Variants of a minibinder against a PucR helix-turn-helix protein

The target is a PucR C-terminal helix-turn-helix domain-containing protein from Pseudomonadota.

Target sequence: MGPLIEYDRDHDTSLLRTLATFLANDGGWKVAASKLGIHRQTLVYRLRMIEQLTGLKPASTSGTAALWLAVQAGRAAGILPE

Starting binder: SIMTKDEIAEAVWDLLGRIMDGKESKEAMAAEVEQLQRDAEALKPGLSPRDARNVQRNVDFVVELFEEPYN

In silico complex, binder last:
């Protein structure tokens, strides 16, 4: 979780919000892109950037579980909206 | 042999990146996209309904991006 928070802060990006939206919609690529108001290609780019920063694949079973826990921790810390 | 859910997810992830890179021809990737579709069809009967829908949705996303990479 720390690497994403640092990246977003340092680059003024929304990787963490993108991750939370993707996971909240059961890993639905198309639905997530629509809710974020971004192109499908931008979503792919952002999720691959998340993998590069965390070492976890958002679309894999083990990556989903670990990243979802990190998102919940971010919400508890007040970094993400509920 | 039938691929696992995680192996399908890895193949989806790999193909999405390669489509975005744009360095390979459609002809070079078409057989792999078709094989992904076949592998997903073979796996789905062994999955829960939720997992089968997720697998199919993600494969559909690859196919859609492959066919219209600039949308």
């Amino acid at each position: 979780m720390g690497p994403l928070i640092e990246y977003d802060r340092d680059h003024d990006t929304s990787l963490l919000r993108t991750l939370a939206t993707f996971l909240a919609n059961d890993g639905g690529w198309k639905v997530a892109a629509s809710k974020l108001g971004i192109h499908r290609q931008t979503l792919v780019y952002r999720l691959r950037m998340i993998e590069q920063l965390t070492g976890l694949k958002p679309a894999s079973t083990s990556g989903t579980a670990a990243l979802w826990l990190a998102v919940q921790a971010g919400r508890a810390a007040g970094i993400l909206p509920e | 042999s039938i691929m696992t859910k995680d192996e399908i997810a890895e193949a989806v992830w790999d193909l999405l990146g390669r489509i975005m890179d744009g360095k390979e021809s459609k002809e070079a990737m078409a057989a792999e996209v078709e094989q992904l579709q076949r592998d997903a069809e073979a796996l789905k009967p062994g999955l829960s309904p939720r997992d089968a829908r997720n697998v199919q949705r993600n494969v559909d996303f690859v196919v859609e991006l492959f066919e219209e990479p600039y949308n």

Binding has not been measured; every structure and outcome here is a computed prediction.

Step 1 makes the swaps N58L/F61D in the starting binder, the first parent, and predicted recognition of the target deteriorates sharply. Binder N58 and F61 both rest on target W29, and F61 also reaches target K30, R40 and V44. The variant cannot be placed reliably. Putting a carboxylate against W29 and V44 is a plausible cost, though either swap could be responsible. The parent stays.

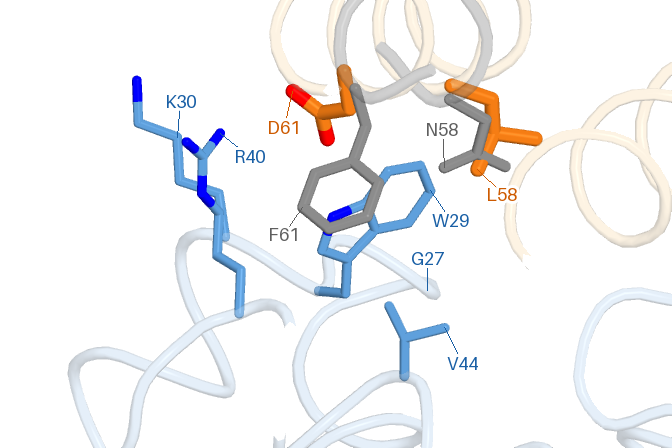
F61D and N58L near target W29, K30, R40 and V44, with old side chains gray, new ones orange and target residues blue. In every panel, a dashed line is a polar contact in that particular model; some don't hold up in repeat predictions, and the text doesn't count them.

In step 2, E10L/L16K strongly disfavors predicted binding and is dropped. In the parent, E10 forms a salt bridge with target K57, and L16 lies against target W29 and V44. No dependable pose emerges. The pair removes a charge match and puts a charge on a nonpolar patch, and both may hurt.

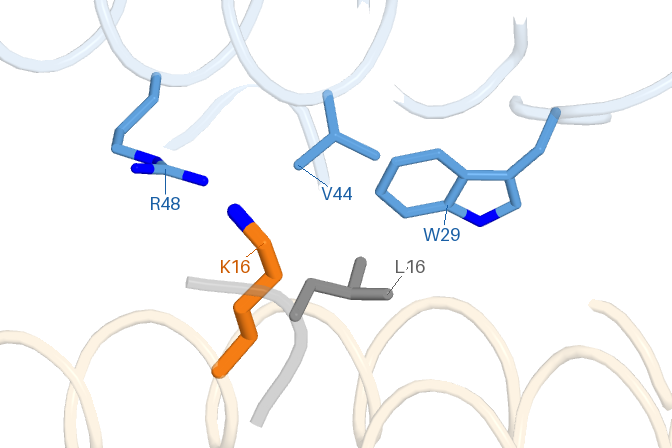
L16K beside target W29, V44 and R48.

Step 3 is W13F/N71D, and the computed verdict is strongly stabilizing for binding. Binder F13 keeps most of the tryptophan's site, touching target W29, L47, R48, E51, P58 and A59, but gives up the hydrogen bond to E51. Binder N71 only grazes target Q41, whereas D71 hydrogen-bonds to target H39 and pairs with R40. The gain could come from the smaller ring, the new charge or both. This variant becomes the parent.

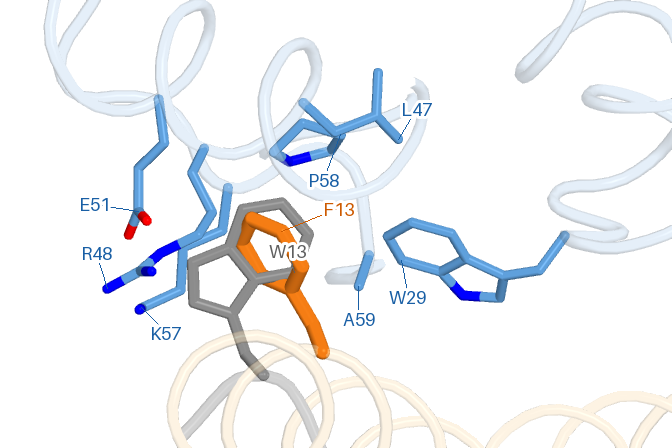
W13F among target W29, L47, R48, E51 and P58.

Relative to the parent, D6H/L65E in step 4 makes the modelled interaction weaker. Binder D6 hydrogen-bonds to the side chain and backbone of target T61, which H6 hardly reaches. Binder E65 trades the leucine's packing on target R40 for a hydrogen bond to Q41. That bond may not repay the losses, but the swaps are not separated. Neither is kept.

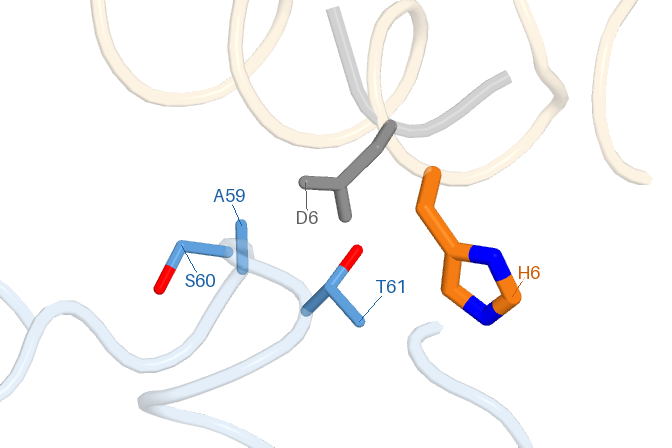
D6H next to target A59, S60 and T61.

The F61L variant of step 5, modelled with the target, appears to be a much weaker binder and is set aside. The parent's F61 ring lies against target W29, K30 and R40, and with leucine the binder finds no convincing position. Since this swap comes alone, hydrophobicity seems insufficient here: a broad aromatic face probably suits the tryptophan and the long basic side chains better.

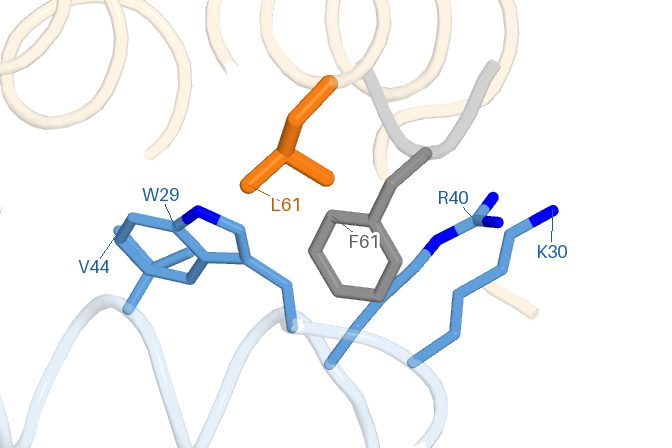
F61L with target W29, K30, R40 and V44.

Should F13K/D71N be made, as in step 6, recognition is expected to deteriorate severely. The swaps remove the binder's ring from the pocket around target W29, L47 and P58, and its acid from beside target H39 and R40. The resulting pose is uncertain. Burying a lysine is the likelier problem, as its charge is costly to strip of water. The parent stands.

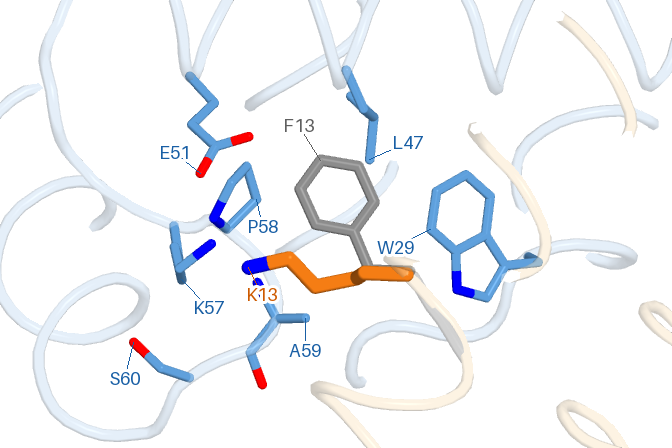
F13K, overlaid on the parent's pose, among target W29, L47, E51 and P58.

In step 7, M20Y has a roughly neutral influence on predicted binding. The tyrosine keeps the methionine's contacts with target Q41 and V44 and extends to Y45. There is apparently room for a ring, but the extra contact brings no clear benefit, so the parent retains M20.

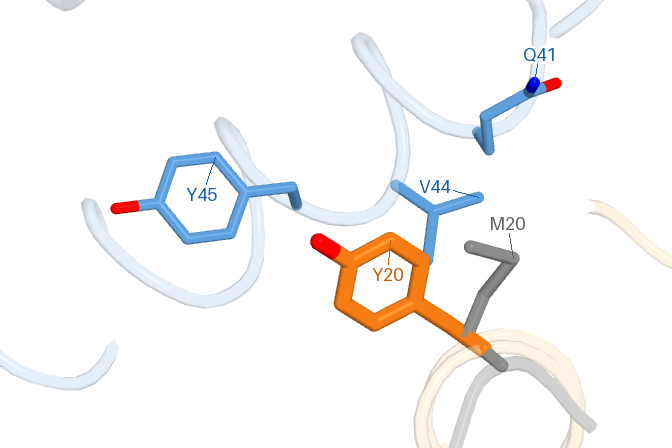
M20Y against target Q41, V44 and Y45.

For step 8, D21E/L65V, the computed verdict is about neutral. Binder D21 forms a salt bridge with target R48 that the longer E21 does not hold, while V65 touches target R40 as the leucine does. A new bridge from binder D14 to target K57 may offset the loss. The parent is unchanged.

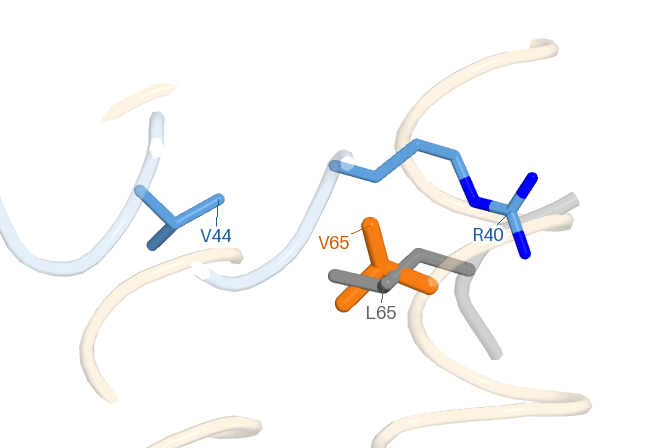
L65V near target R40 and V44.

Compared with the parent, M20S/N54E in step 9 makes the predicted interaction far weaker, and it is discarded. The complex is too uncertain to read. Serine is probably too small to cover target Q41 and V44 as M20 does. Binder N54 sits at the edge of target D26, where a glutamate could also be repelled.

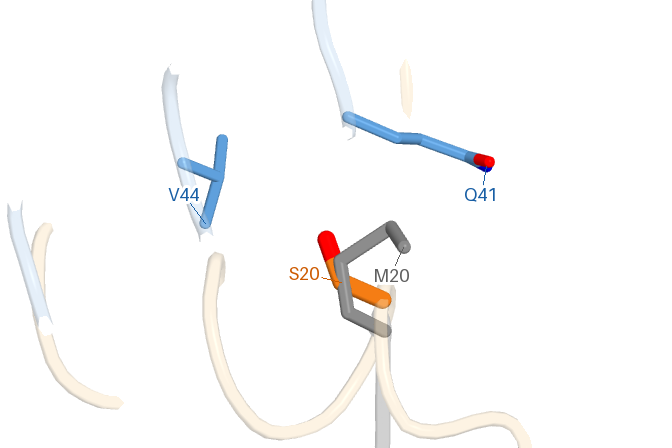
M20S beside target Q41 and V44.

Modelled in complex, the E68M variant of step 10 seems no different as a binder and is not adopted. This binder loop residue has a backbone hydrogen bond with target R40 both before and after the swap, which may be why its side chain matters little.

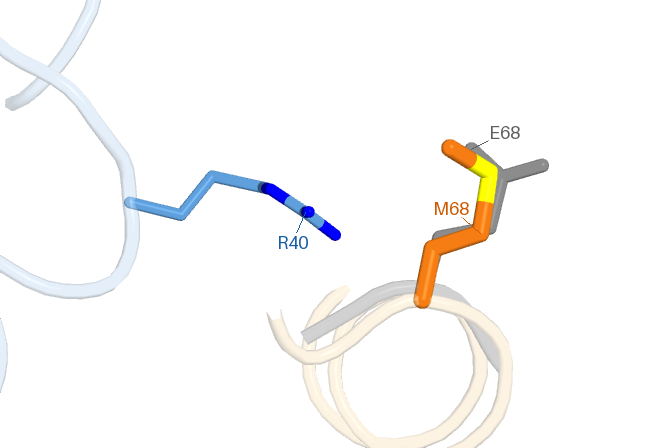
E68M next to target R40.

With R57D in step 11, recognition is predicted to improve. Binder R57 has no lasting target contact, and D57 only brushes target K30. A likely reason is electrostatic, since an acid replaces a positive charge near that lysine. Elsewhere, binder D14 pairs with target K57 and binder N54 bonds to the backbone of target D26, while some contacts with target R40 lapse. The variant is the new parent.

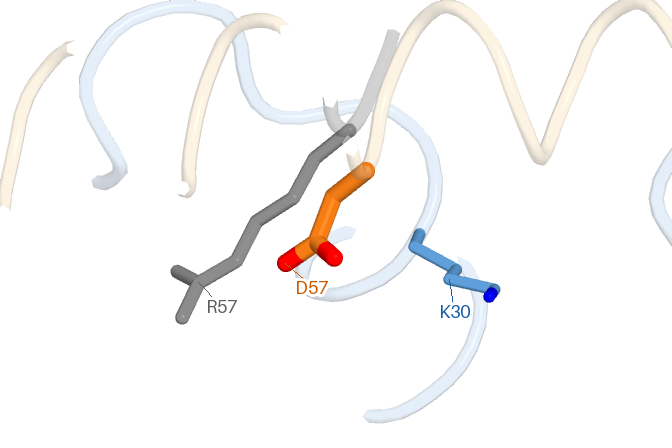
R57D near target K30.

In step 12, D6A/M20Y/D71N favors predicted binding and is carried forward. Binder A6 gives up the hydrogen bond to target T61, Y20 adds packing on target Y45, and position 71 has no stable contact before or after. M20Y alone is neutral on an earlier parent, so the contacts do not settle where the gain arises. They do suggest that neither aspartate is essential.

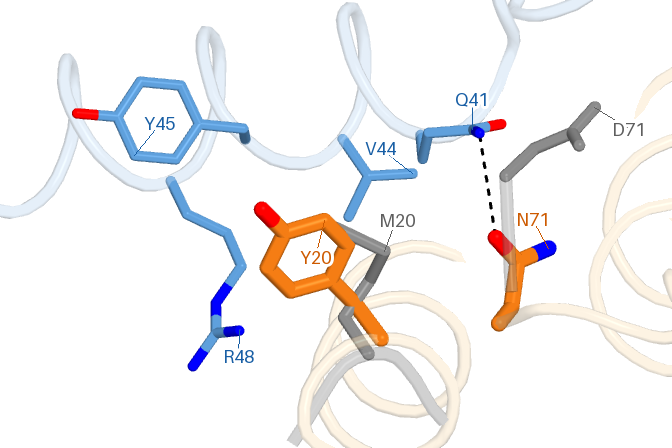
M20Y and D71N, shown with target Q41, V44, Y45 and R48.

Step 13 is E10M, computed to be strongly destabilizing for binding. The methionine touches target K57, A59 and S60 but cannot replace the glutamate's salt bridge to K57, and binder D14 loses its bridge to that lysine too. In this parent, charge pairing appears to be worth more than added packing. E10 stays.

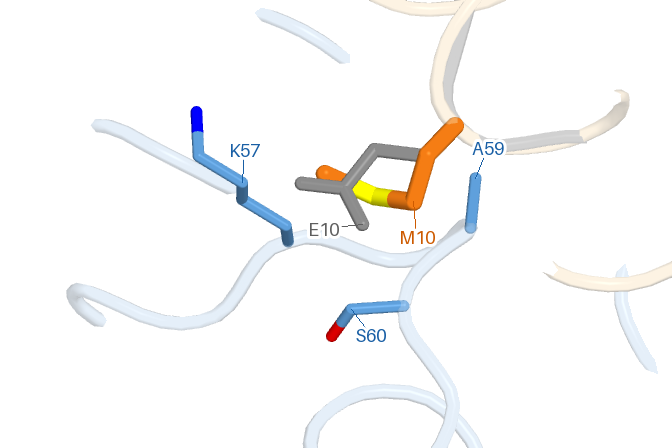
E10M alongside target K57, A59 and S60.

Against the parent, L16F/G17D/F61L in step 14 makes the modelled interaction far weaker, and none of it is kept. Binder L16 and F61 both contact target W29, and G17 has a backbone hydrogen bond with target R48. The variant has no trustworthy pose. F61L alone is damaging in step 5 and may suffice here, so little can be concluded about the other swaps.

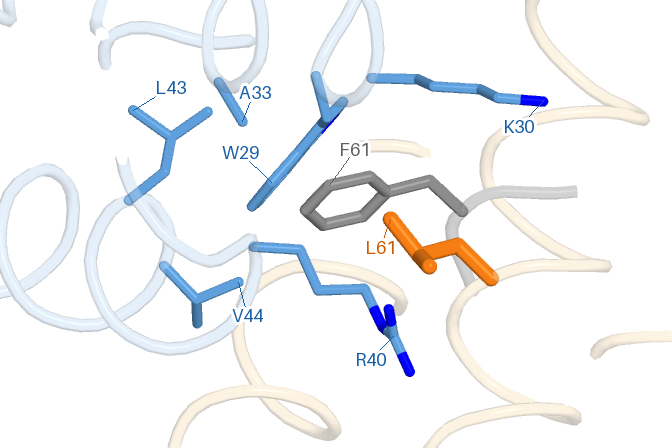
F61L amid target W29, K30, A33, R40, L43 and V44.

The E10H/N58F variant of step 15 looks like a much weaker binder in the prediction and is dropped. It removes the acid that pairs with target K57, along with the amide that hydrogen-bonds to the backbone of target G27 and W29. Its placement is unresolved. Phenylalanine cannot make those bonds, but losing E10 could explain the result by itself.

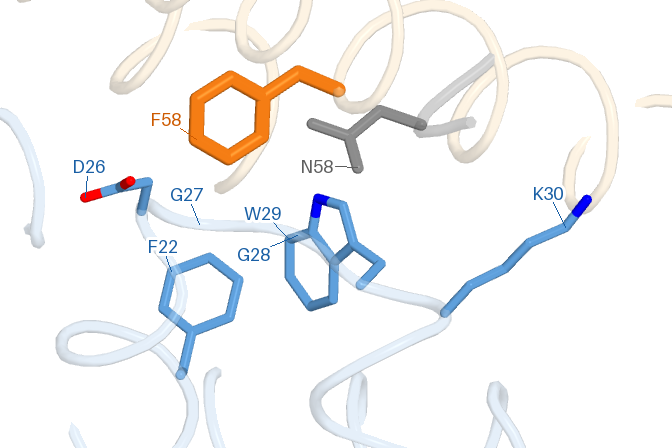
N58F by target D26, G27, G28, W29 and K30.

If G17T/N58T is made, as in step 16, predicted recognition deteriorates. Binder T17 leans on target R48 in place of the glycine's backbone hydrogen bond, and binder F13 loses touch with that arginine. Binder T58 still meets target W29 but lacks the asparagine's bonds to the target backbone. Lost hydrogen bonds at either site may be the cause. The parent is retained.

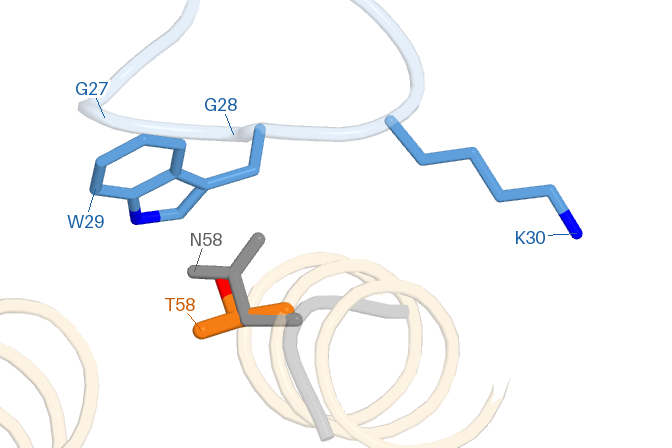
N58T by target G27, G28, W29 and K30.

In step 17, F13W/E27A disfavors modelled binding and is not taken up. Binder W13 touches the same target residues as F13 and adds a hydrogen bond to target E51, while binder position 27 makes no steady contact either way. Together with step 3, this hints that phenylalanine suits the pocket better, though neither step isolates it and the contacts do not show why.

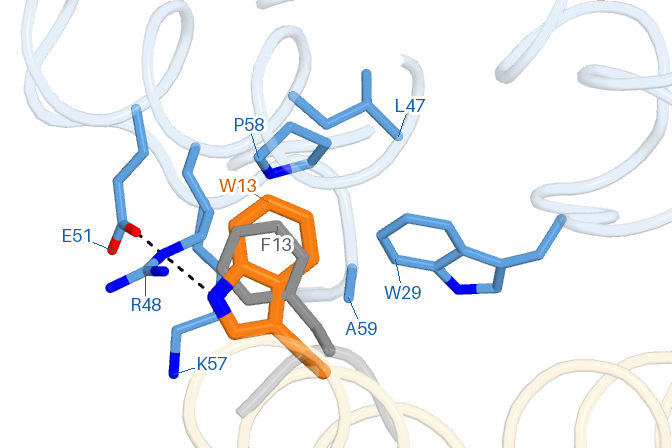
F13W among target W29, L47, R48, E51 and K57.

For F13L/E64Q/N71L in step 18, the predicted verdict is strongly destabilizing. No reliable complex results. Leucine may underfill the pocket that F13 occupies, and glutamine lacks the charge with which binder E64 bridges target K30 and R40. Binder N71 has no regular partner, making it a less likely cause. The parent stays.

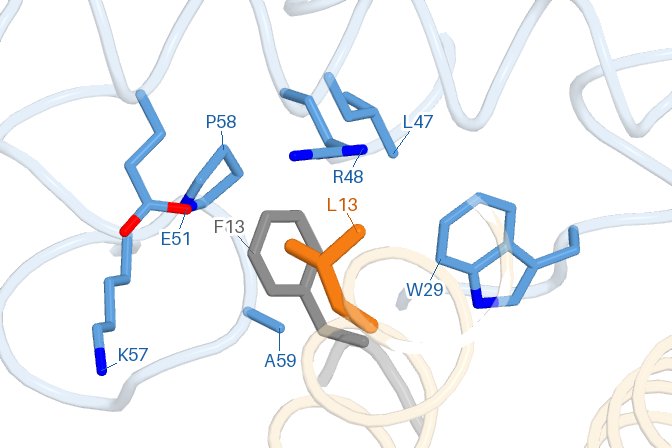
F13L among target W29, L47, R48, P58 and A59.

Relative to the parent, D21M/D60P in step 19 makes the expected interaction far weaker and is rejected. The variant cannot be positioned with confidence. Methionine forfeits the salt bridge from binder D21 to target R48. Binder D60 only skims target K30, but it lies in the third helix, where proline could disturb the neighboring N58 and F61. Step 8 tolerates loss of the D21 bridge, so proline is the stronger suspect.

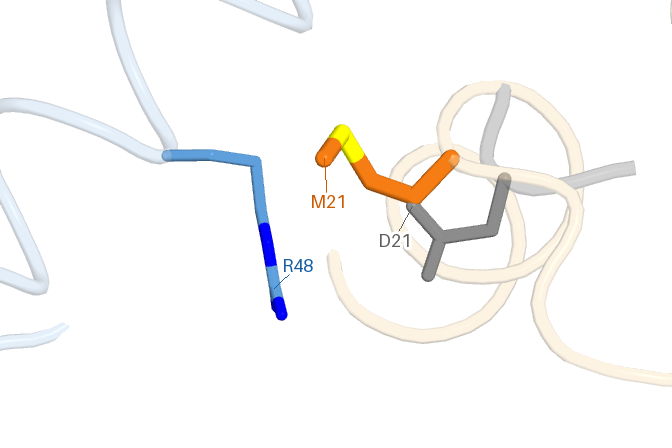
D21M next to target R48.

The best design is the parent formed in step 12. It carries D6A/W13F/M20Y/R57D, with position 71 back to asparagine. Its interface is confidently modelled, and it is predicted to bind far better than the start.

Final binder: SIMTKAEIAEAVFDLLGRIYDGKESKEAMAAEVEQLQRDAEALKPGLSPRDARNVQDNVDFVVELFEEPYN

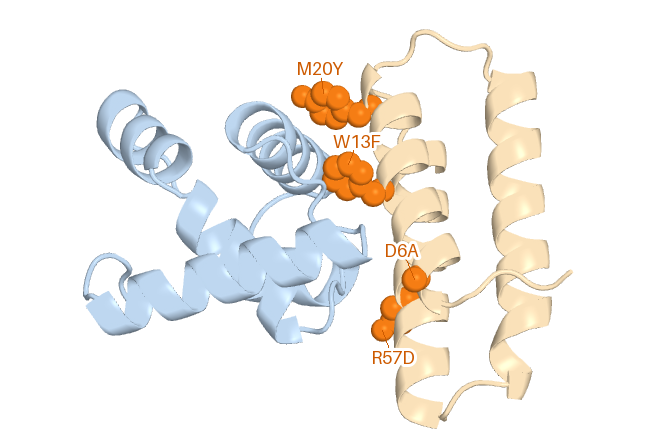
The final complex, with the target pale blue, the binder pale orange and side chains that differ from the start as orange spheres.

The predictions favor a binder whose first and third helices surround target W29 with nonpolar side chains. Phenylalanine is preferred at binder position 61, against target W29, K30 and R40, and probably at 13, in the pocket lined by target W29, L47 and P58. Binder L16 covers target W29 and V44, and either methionine or tyrosine serves at 20. Around this core, the favored design sets acids against the target's basic residues: binder E10 and D14 at target K57, E64 at K30 and R40, and D57 near K30. It also keeps binder G17 and N58, with their backbone-mediated hydrogen bonds.

Binder positions 6, 21, 65, 68 and 71 each tolerate at least one substitution. The clearest things to avoid are leucine at 61 and loss of the acid at 10. Combined swaps also argue against charges at 13, 16 or 61, a small residue at 20, an acid facing target D26 and proline in the third helix. Extra contacts alone do not ensure better predicted binding.